# Tuning an antibody against an Aliivibrio acyl-CoA synthetase

A glutamate on a target loop sits amid lysine and arginine side chains from our starting antibody Fv. It belongs to an acid-rich site on an acyl-CoA synthetase from Aliivibrio, possibly just one domain of that protein.

Target: MKKNILTLLISASIFVGLPAQAHYATKLEHAKVQGTSYESKDDAYKYGLTKIQELQTLSSYQLNKKLSNNIFDKADSSSLKLTNSYVTVKEFTNAEGDLLYKPTVNISYTFKYRNN

Starting Fv: VH: QVQLTESGPGLVAPSQSLSITCTVSGFSLTSYSVHWVRQPPGKGLEWLVVIKANGRKRYNSALKSRLSISKDNSKSQVFLKMNSLQTDDTAMYYCARGRSFDYWGQGTTLTVSS VL: DIELTQSPATLSVTPGDSVSLSCRASQSVGANLHWYQQKSHESPRLLIKYVIIHASGIPSRFSGSGSGTDFTLSINSVETEDFGMYFCQQSRDYPYTFGGGTKLEIK

Backbone model:
Amino acid sequence: MKKNILTLLISASIFVGLPAQAHYATKLEHAKVQGTSYESKDDAYKYGLTKIQELQTLSSYQLNKKLSNNIFDKADSSSLKLTNSYVTVKEFTNAEGDLLYKPTVNISYTFKYRNN
Amino acid sequence: QVQLTESGPGLVAPSQSLSITCTVSGFSLTSYSVHWVRQPPGKGLEWLVVIKANGRKRYNSALKSRLSISKDNSKSQVFLKMNSLQTDDTAMYYCARGRSFDYWGQGTTLTVSS
Amino acid sequence: DIELTQSPATLSVTPGDSVSLSCRASQSVGANLHWYQQKSHESPRLLIKYVIIHASGIPSRFSGSGSGTDFTLSINSVETEDFGMYFCQQSRDYPYTFGGGTKLEIK
């Protein structure tokens, strides 16, 4: 049912202070992008790889809009960068007995923000 | 090398039945679904039916009363039967693999003519 | 049934032009949208599956985009071998359905 719908899950932030910039700190955030269910494991991984490559072509501003839900008022959007991305694939059987594969792109990223 | 090949009677009289065979190679019918799709001359594509890897079947409801599909996994063959043929069933009939039809046969022409 | 509407019906272009073909669904199909090329007297050929994934052997000048109800096939720098019919197809709900096609022809 959930197709082409970007599902973004944001997990806990880790704070890292920077001594040279008394008003800036670094946050680590996580996101997940789920794909549709595919008939082959290869297609599910290809979806995930395509999504990672797509994200890698985006500017920090574009990433900010896509990953942070446009709520980076205090964030330096030019500081946003991807740190870790990988694909997991869930194998399952639907009610009709079809063997299906659902990809999840697991994304970690950092950005700097003013902590006043 | 994935290949699908259709074979059928070519010409059939109205009200008769059609039997078409799709012979596949390069993949197992226990691993992939096979679909039938037709194309009337000069017209678009119409999906007819699927037989899934697990043997389950789904039909285009507009044609369900006239269609049946089966397969022989050991012979790598999928069989389409269509009853009560009419002249507007004249078309090229294709078999294709998977939900995204990643491989197609060359097609077999059916002409329904009195 | 989910209806797919392709536009334009015909695109007349010169080799080297870039074009976009539209496919619009009557209800959401998510990512279950696929694109085919069909040349005269040939079987359809899968170009793009699941909106964005290239089929084996498809040149990079073909790309897909969109989601839900609005989809685009783009051809960057059309080559003479690209002329023919283009169909979209949805695999979200039975019956699977095809668009009416876009004819890409030489100007």
């Amino acid at each position: 049912m959930k197709k082409n719908i970007l599902t973004l899950l944001i997990s806990a932030s880790i704070f890292v202070g920077l001594p040279a910039q008394a008003h800036y700190a670094t946050k680590l955030e996580h996101a997940k992008v789920q794909g549709t269910s595919y008939e082959s494991k290869d297609d599910a991984y290809k979806y995930g790889l395509t999504k990672i490559q797509e994200l890698q072509t985006l500017s920090s501003y574009q990433l900010n809009k896509k990953l942070s839900n446009n709520i980076f008022d205090k964030a330096d959007s030019s500081s946003l960068k991807l740190t870790n991305s990988y694909v997991t694939v869930k194998e399952f059987t639907n009610a009709e007995g079809d063997l299906l594969y659902k990809p999840t792109v697991n994304i970690s990223y950092t950005f700097k923000y003013r902590n006043n | 090398q994935v290949q699908l090949t259709e074979s059928g009677p070519g010409l059939v009289a109205p009200s008769q039945s059609l039997s078409i065979t799709c012979t596949v190679s390069g993949f197992s019918l226990t691993s992939y679904s096979v679909h039938w799709v037709r194309q009337p001359p000069g017209k678009g594509l119409e999906w007819l039916v699927v037989i899934k890897a697990n043997g389950r079947k789904r039909y285009n409801s507009a044609l369900k009363s006239r269609l049946s599909i089966s397969k022989d996994n050991s012979k790598s063959q999928v069989f389409l039967k269509m009853n009560s043929l009419q002249t507007d069933d004249t078309a090229m009939y294709y078999c294709a693999r998977g939900r995204s039809f990643d491989y197609w046969g060359q097609g077999t022409t059916l002409t329904v003519s009195s | 049934d989910i209806e797919l509407t392709q536009s334009p019906a015909t695109l007349s272009v010169t080799p080297g032009d870039s074009v976009s073909l539209s496919c619009r669904a009557s209800q959401s199909v998510g990512a279950n949208l696929h694109w085919y090329q069909q040349k005269s007297h040939e079987s359809p050929r899968l170009l793009i599956k699941y909106v964005i994934i290239h089929a084996s052997g498809i040149p990079s000048r073909f790309s897909g985009s969109g989601s839900g109800t609005d989809f685009t096939l783009s051809i960057n720098s059309v080559e003479t071998e690209d002329f023919g019919m283009y169909f979209c197809q949805q695999s979200r709900d039975y019956p699977y359905t095809f668009g009416g096609g876009t004819k890409l022809e030489i100007k």

All structures and binding effects here are computed, and only experiments could confirm them.

H: and L: mark the antibody's heavy and light chains, each numbered sequentially; unprefixed residues belong to the target. Each variant is built on and compared with the reference, the best design so far, initially the starting Fv.

## H:R56K/H:G98P

Is this variant worth pursuing for binding?

Result: No, it is predicted to bind worse.

In the reference, H:R56 in CDR-H2 rests against that glutamate, E96, and hydrogen-bonds to its backbone, while H:G98 in CDR-H3 grazes E39. The variant has no reliable docked structure. Proline may constrain the loop, but either mutation could be responsible.

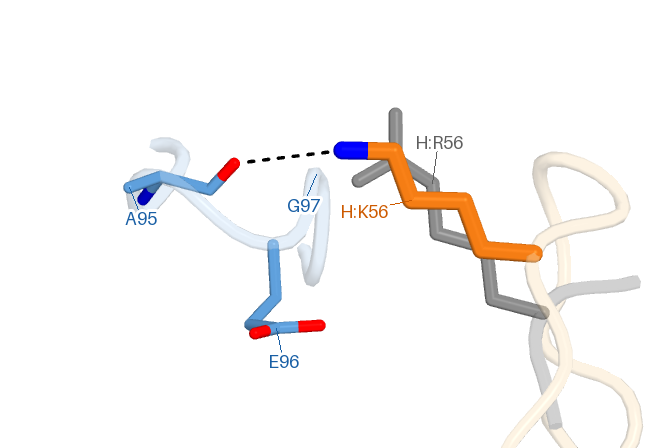
H:R56K near A95, E96 and G97, with the old side chain gray, the new one orange and target residues blue. The close-ups each come from a single predicted structure, whose polar contacts are dashed; only those that persist from model to model count as bonds in the text.

## L:G30A/L:K49Y

Is this pair something I'd regret ordering?

Result: Probably; predicted binding gets worse.

L:G30 in CDR-L1 only brushes N4, but the framework residue L:K49 forms a salt bridge with D43 on a target helix. Tyrosine cannot supply that charge, a plausible cost, though the variant's placement is too uncertain to tell.

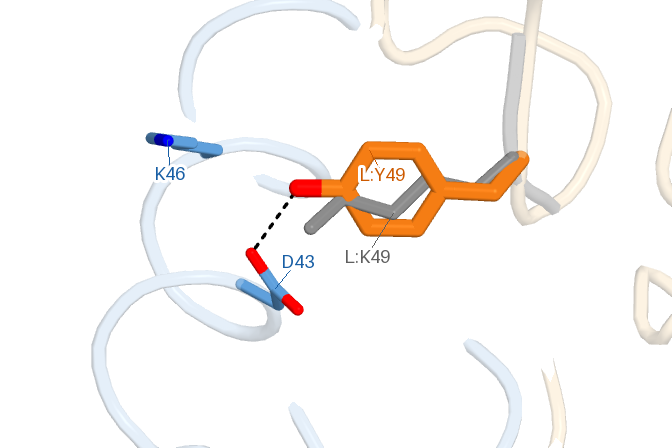
L:K49Y beside D43 and K46.

## H:N54L/L:N32Y

Would these mutations leave binding unaffected?

Result: No, binding is expected to drop.

H:N54 in CDR-H2 hydrogen-bonds to the backbone of E96 and G97, which leucine's side chain cannot do. Tyrosine adds bulk where L:N32 in CDR-L1 skims T36. No dependable pose emerges to separate these effects.

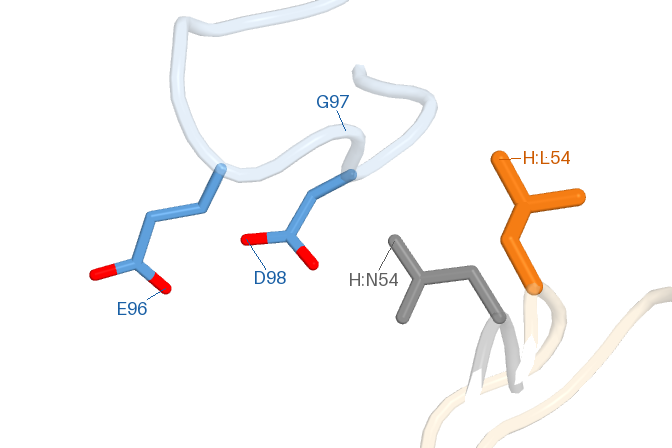
H:N54L beside E96, G97 and D98.

## H:S33F/L:Y50V

Does this variant merit a follow-up?

Result: No, modelled binding is weaker.

H:S33 in CDR-H1 lies at the edge of E39, and L:Y50 in CDR-L2 leans on Y38. The variant puts a ring beside an acid and removes an aromatic contact. Either might hurt, and its binding mode is unresolved.

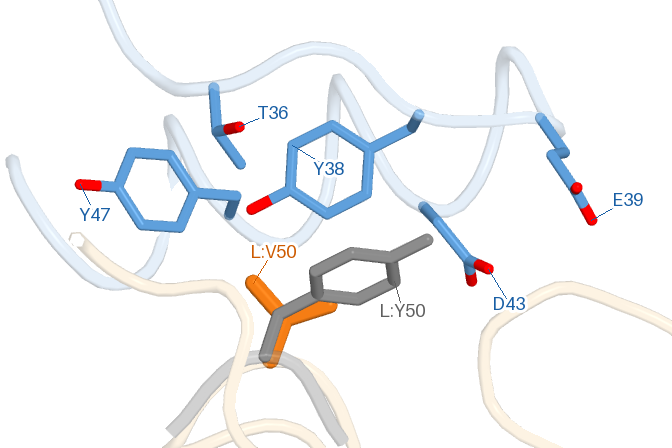
L:Y50V among T36, Y38, E39, D43 and Y47.

## H:S33N/L:G30D

Would I regret ordering this one?

Result: No, it improves predicted binding.

H:N33 lightly touches D98 as well as E39, while L:D30 gives up the glycine's faint contact with N4. Elsewhere, H:R99 gains a salt bridge to D98. Neither mutation can take sole credit, and both enter the reference.

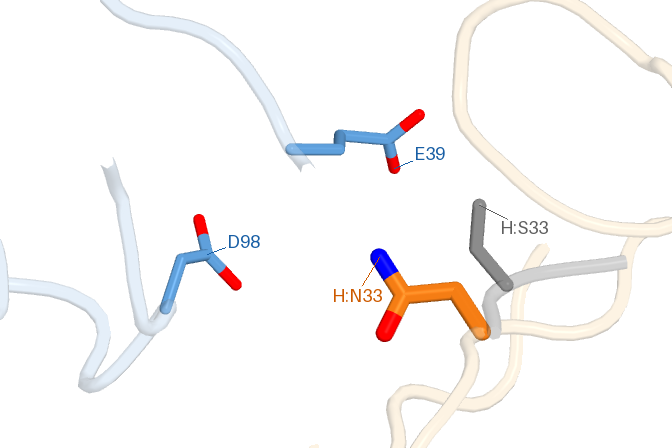
H:S33N near E39 and D98.

## H:R58K

Is it true that H:R58K leaves binding unaffected?

Result: Yes, essentially, according to the prediction.

Lysine preserves this CDR-H2 position's salt bridge to E96, so either positive side chain seems to serve. The H:R99 bridge to D98 disappears without evident cost. The reference keeps arginine.

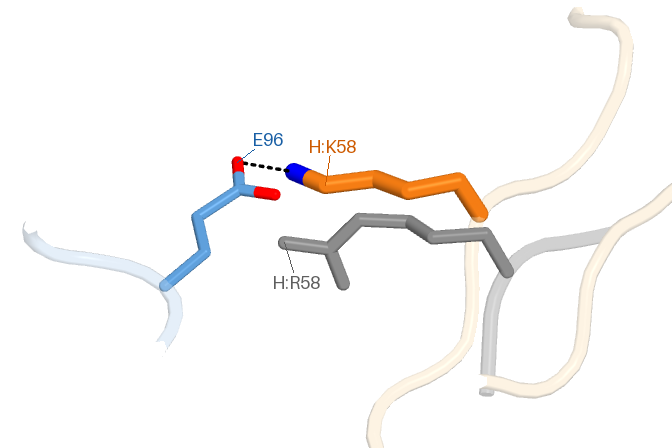
H:R58K beside E96.

## L:Y94H

Is L:Y94H worth pursuing?

Result: Not for binding; the prediction is about the same.

Both rings make only glancing contact with E96 from CDR-L3, which may be why the swap matters little. Tyrosine stays.

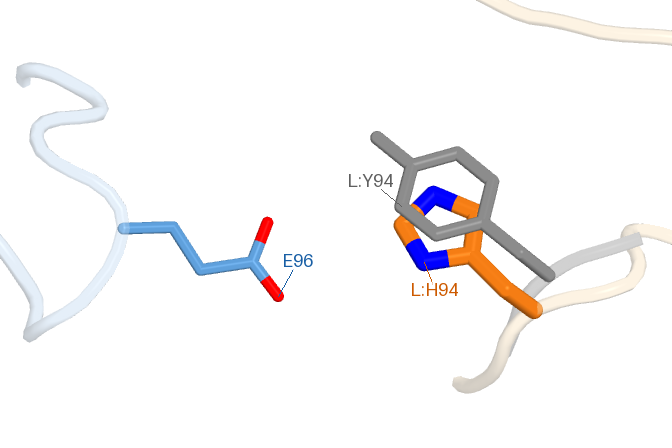
L:Y94H beside E96.

## L:K49L

Is L:K49L an order I'd regret?

Result: Probably; computed binding gets worse.

Leucine loses the salt bridge to D43 and scarcely reaches it. H:R99 also switches its bridge from D98 to E39. This single mutation suggests that D43 needs a charged partner more than a hydrophobic neighbor.

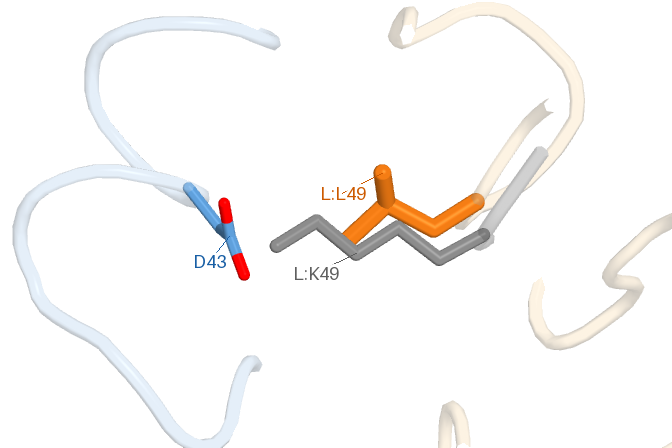
L:K49L beside D43.

## H:R99S/L:K49I

Would binding be unaffected by this pair?

Result: No, it is predicted to drop sharply.

H:R99 in CDR-H3 lies against E39 and L100, bridges to D98 and hydrogen-bonds to E39 through its own backbone. L:K49 pairs with D43. Removing both positive charges plausibly costs attraction to this acidic surface, and no convincing complex is found.

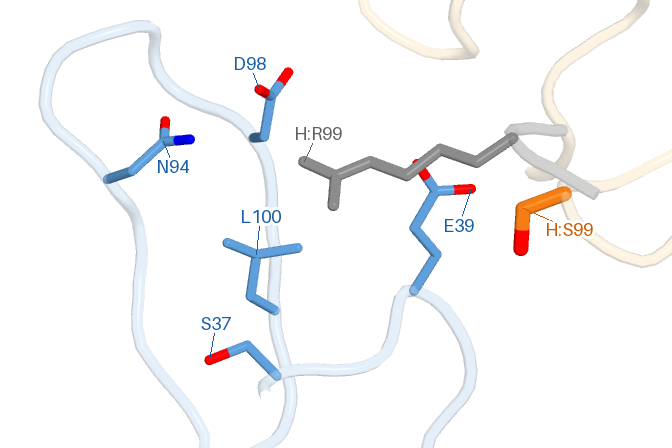
H:R99S among S37, E39, N94, D98 and L100.

## H:G98R

Is H:G98R worth pursuing for binding?

Result: Yes, it is predicted to bind better.

Where glycine hardly meets E39, arginine packs against it and hydrogen-bonds to its backbone. More hydrogen bonds appear: H:N33 to D98, H:R99 to the S37 backbone, and the H:S100 backbone to E39. This network apparently outweighs losing the H:R99 bridge to D98. H:G98R joins the reference.

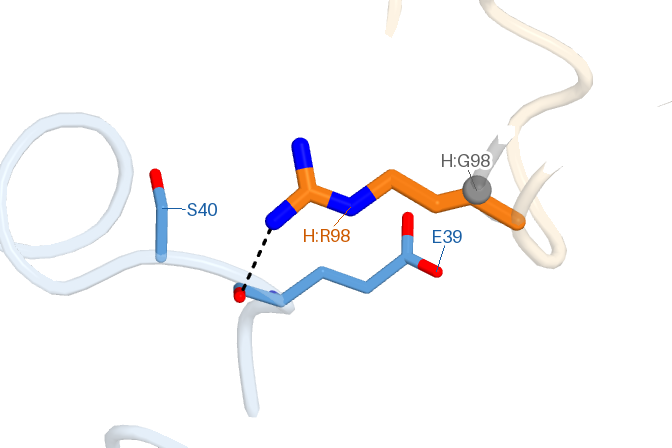
H:G98R beside E39 and S40.

## H:R56N/L:I52Q

Might I regret ordering this pair?

Result: Not really; predicted binding is about unchanged.

H:R56, now resting on E96 and bonded to the A95 backbone, becomes an asparagine bonded to the E96 backbone. In CDR-L2, glutamine trades isoleucine's packing on Y47 and T50 for a light touch on T50. Both positions seem tolerant, unless the effects cancel. The reference stands.

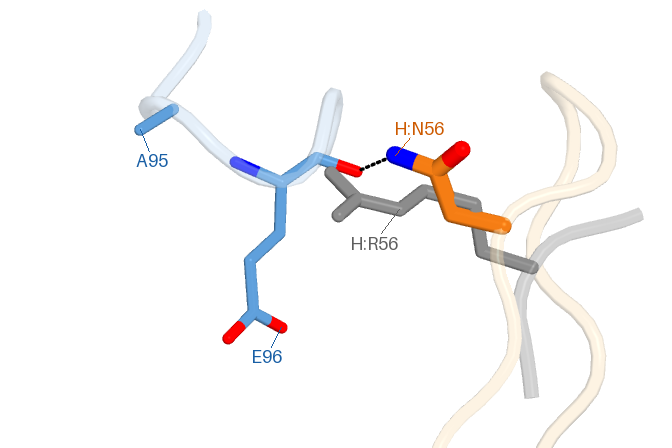
H:R56N beside A95 and E96.

## L:Y50T

Does L:Y50T leave binding as it is?

Result: No, modelled binding falls steeply.

The tyrosine packs against Y38 and E39 and hydrogen-bonds to E39. Threonine keeps a hydroxyl but probably lacks the reach and surface to do either job, and the variant cannot be placed with confidence.

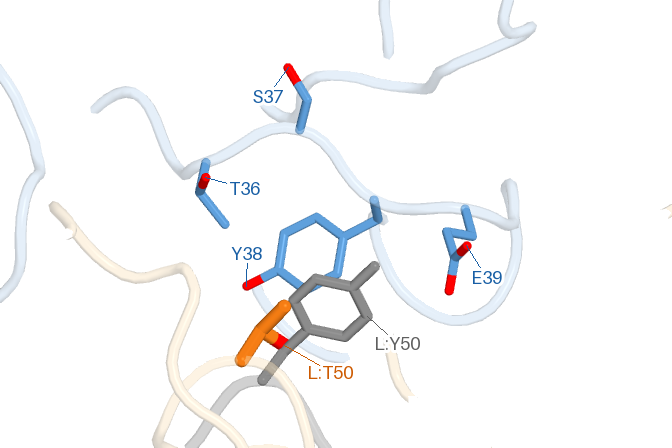
L:Y50T beside T36, S37, Y38 and E39.

## H:R56K/L:R92E

Is this combination worth taking further?

Result: Not for binding, which is computed to be similar.

H:K56 still rests on E96 but drops the hydrogen bond to A95. Position L:92 in CDR-L3 has no lasting target contact with either charge. Neither mutation is kept, but tolerating lysine here hints that proline was the problem in H:R56K/H:G98P.

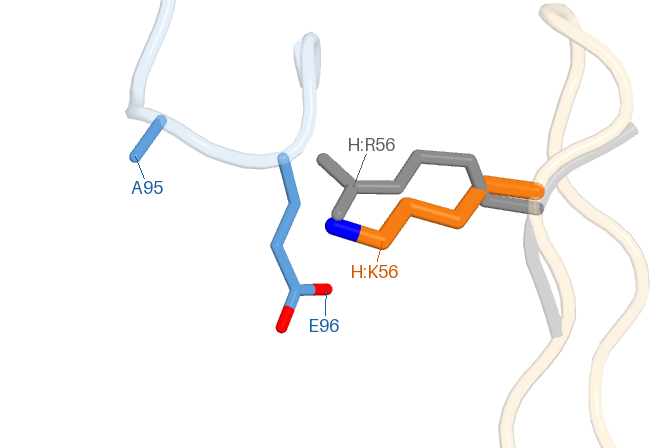
H:R56K beside A95 and E96.

## H:R98D

Is H:R98D something I'd regret ordering?

Result: Probably; expected binding gets worse.

Aspartate still presses against E39, but loses the backbone hydrogen bond and brings two negative charges together. H:N33 and H:S100 lose their hydrogen bonds to D98 and E39, respectively, while H:N54 gains one to the G97 backbone. Repulsion likely disturbs the network.

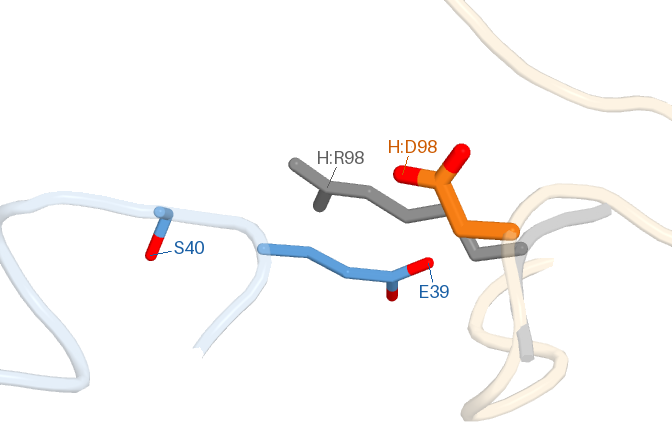
H:R98D beside E39 and S40.

## H:N54L/L:Y50F

Is it true that this pair makes no difference?

Result: No, predicted binding drops.

H:L54 rests on G97 instead of hydrogen-bonding to the E96 backbone. L:F50 retains packing on Y38 and E39 but loses the hydrogen bond to E39, and L:A31 slips off T36. The two lost bonds may explain the drop, though their shares are unknown.

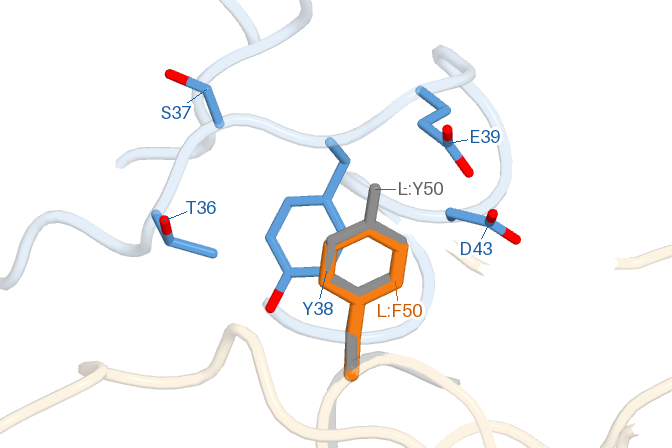
L:Y50F among T36, S37, Y38, E39 and D43.

## H:K52Y/H:R98H

Is this variant worth pursuing?

Result: No, it is predicted to bind far worse.

H:K52 in CDR-H2 forms salt bridges with both E96 and D98, while H:R98 holds E39. Tyrosine is neutral and histidine mostly so, probably leaving these acids poorly matched. Without a trustworthy pose, blame cannot be divided.

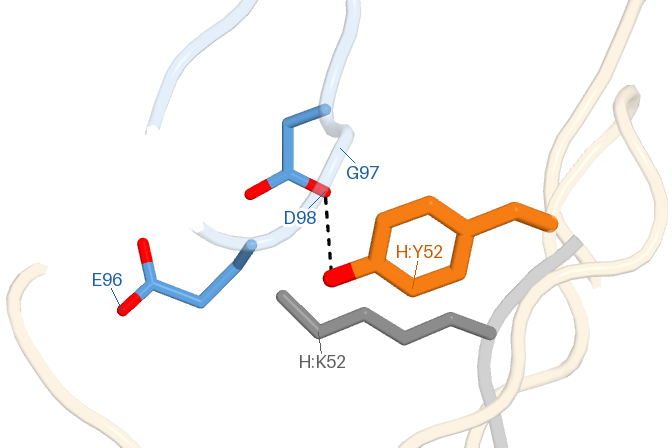
H:K52Y beside E96, G97 and D98.

## L:N32D/L:I52Q

Would I regret ordering these mutations?

Result: No, they improve computed binding.

L:D32 keeps the hydrogen bond that asparagine now makes to T36 and adds packing there. L:Q52 loosens contact with Y47 and T50 and grazes E54. Meanwhile, L:Y50 gains packing on T36, and L:Y94 a hydrogen bond to E96. The closer fit around T36 may help, but neither mutation is tested alone. Both are kept.

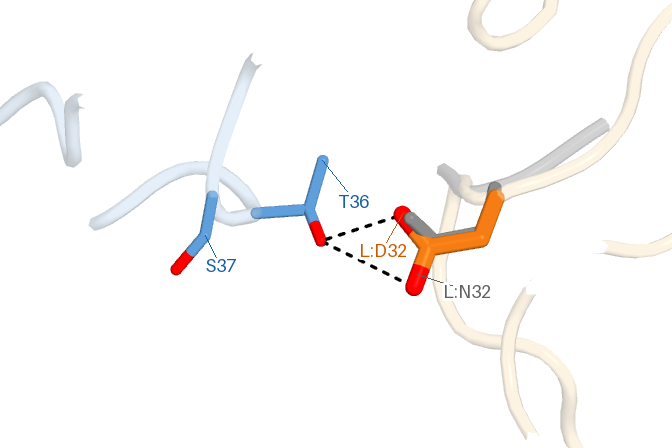
L:N32D beside T36 and S37.

## The resulting design

The best design overall carries H:S33N/H:G98R/L:G30D/L:N32D/L:I52Q. It is predicted to bind far better than the start, with moderate confidence in the modelled interface.

Final Fv: VH: QVQLTESGPGLVAPSQSLSITCTVSGFSLTSYNVHWVRQPPGKGLEWLVVIKANGRKRYNSALKSRLSISKDNSKSQVFLKMNSLQTDDTAMYYCARRRSFDYWGQGTTLTVSS VL: DIELTQSPATLSVTPGDSVSLSCRASQSVDADLHWYQQKSHESPRLLIKYVQIHASGIPSRFSGSGSGTDFTLSINSVETEDFGMYFCQQSRDYPYTFGGGTKLEIK

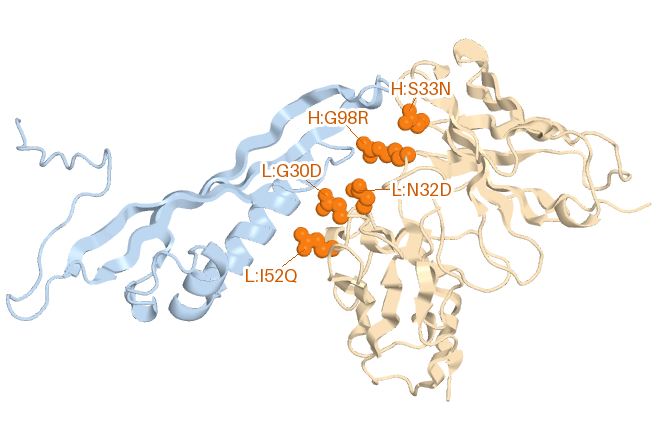
The final complex, with the target pale blue, the binder pale orange and side chains that differ from the start as orange spheres.

## What this target wants

The predictions favor positive side chains facing the target's acids: H:K52 at E96 and D98, arginine or lysine at H:58 for E96, H:R98 and H:R99 along E39, and L:K49 at D43. The evidence is most direct for H:98 and L:49, where single mutations change the outcome.

They also favor tyrosine at L:50, offering a ring to Y38 and a hydroxyl to E39. Small polar residues appear to suit the surrounding contacts: H:N33 at D98, H:N54 at the E96 backbone, H:S100 at E39 and L:D32 at T36. H:56, L:52, L:92 and L:94 look more forgiving.

On these predictions, avoid an acid at H:98, a small side chain at L:50, and hydrophobic replacements for residues that make salt bridges or hydrogen bonds.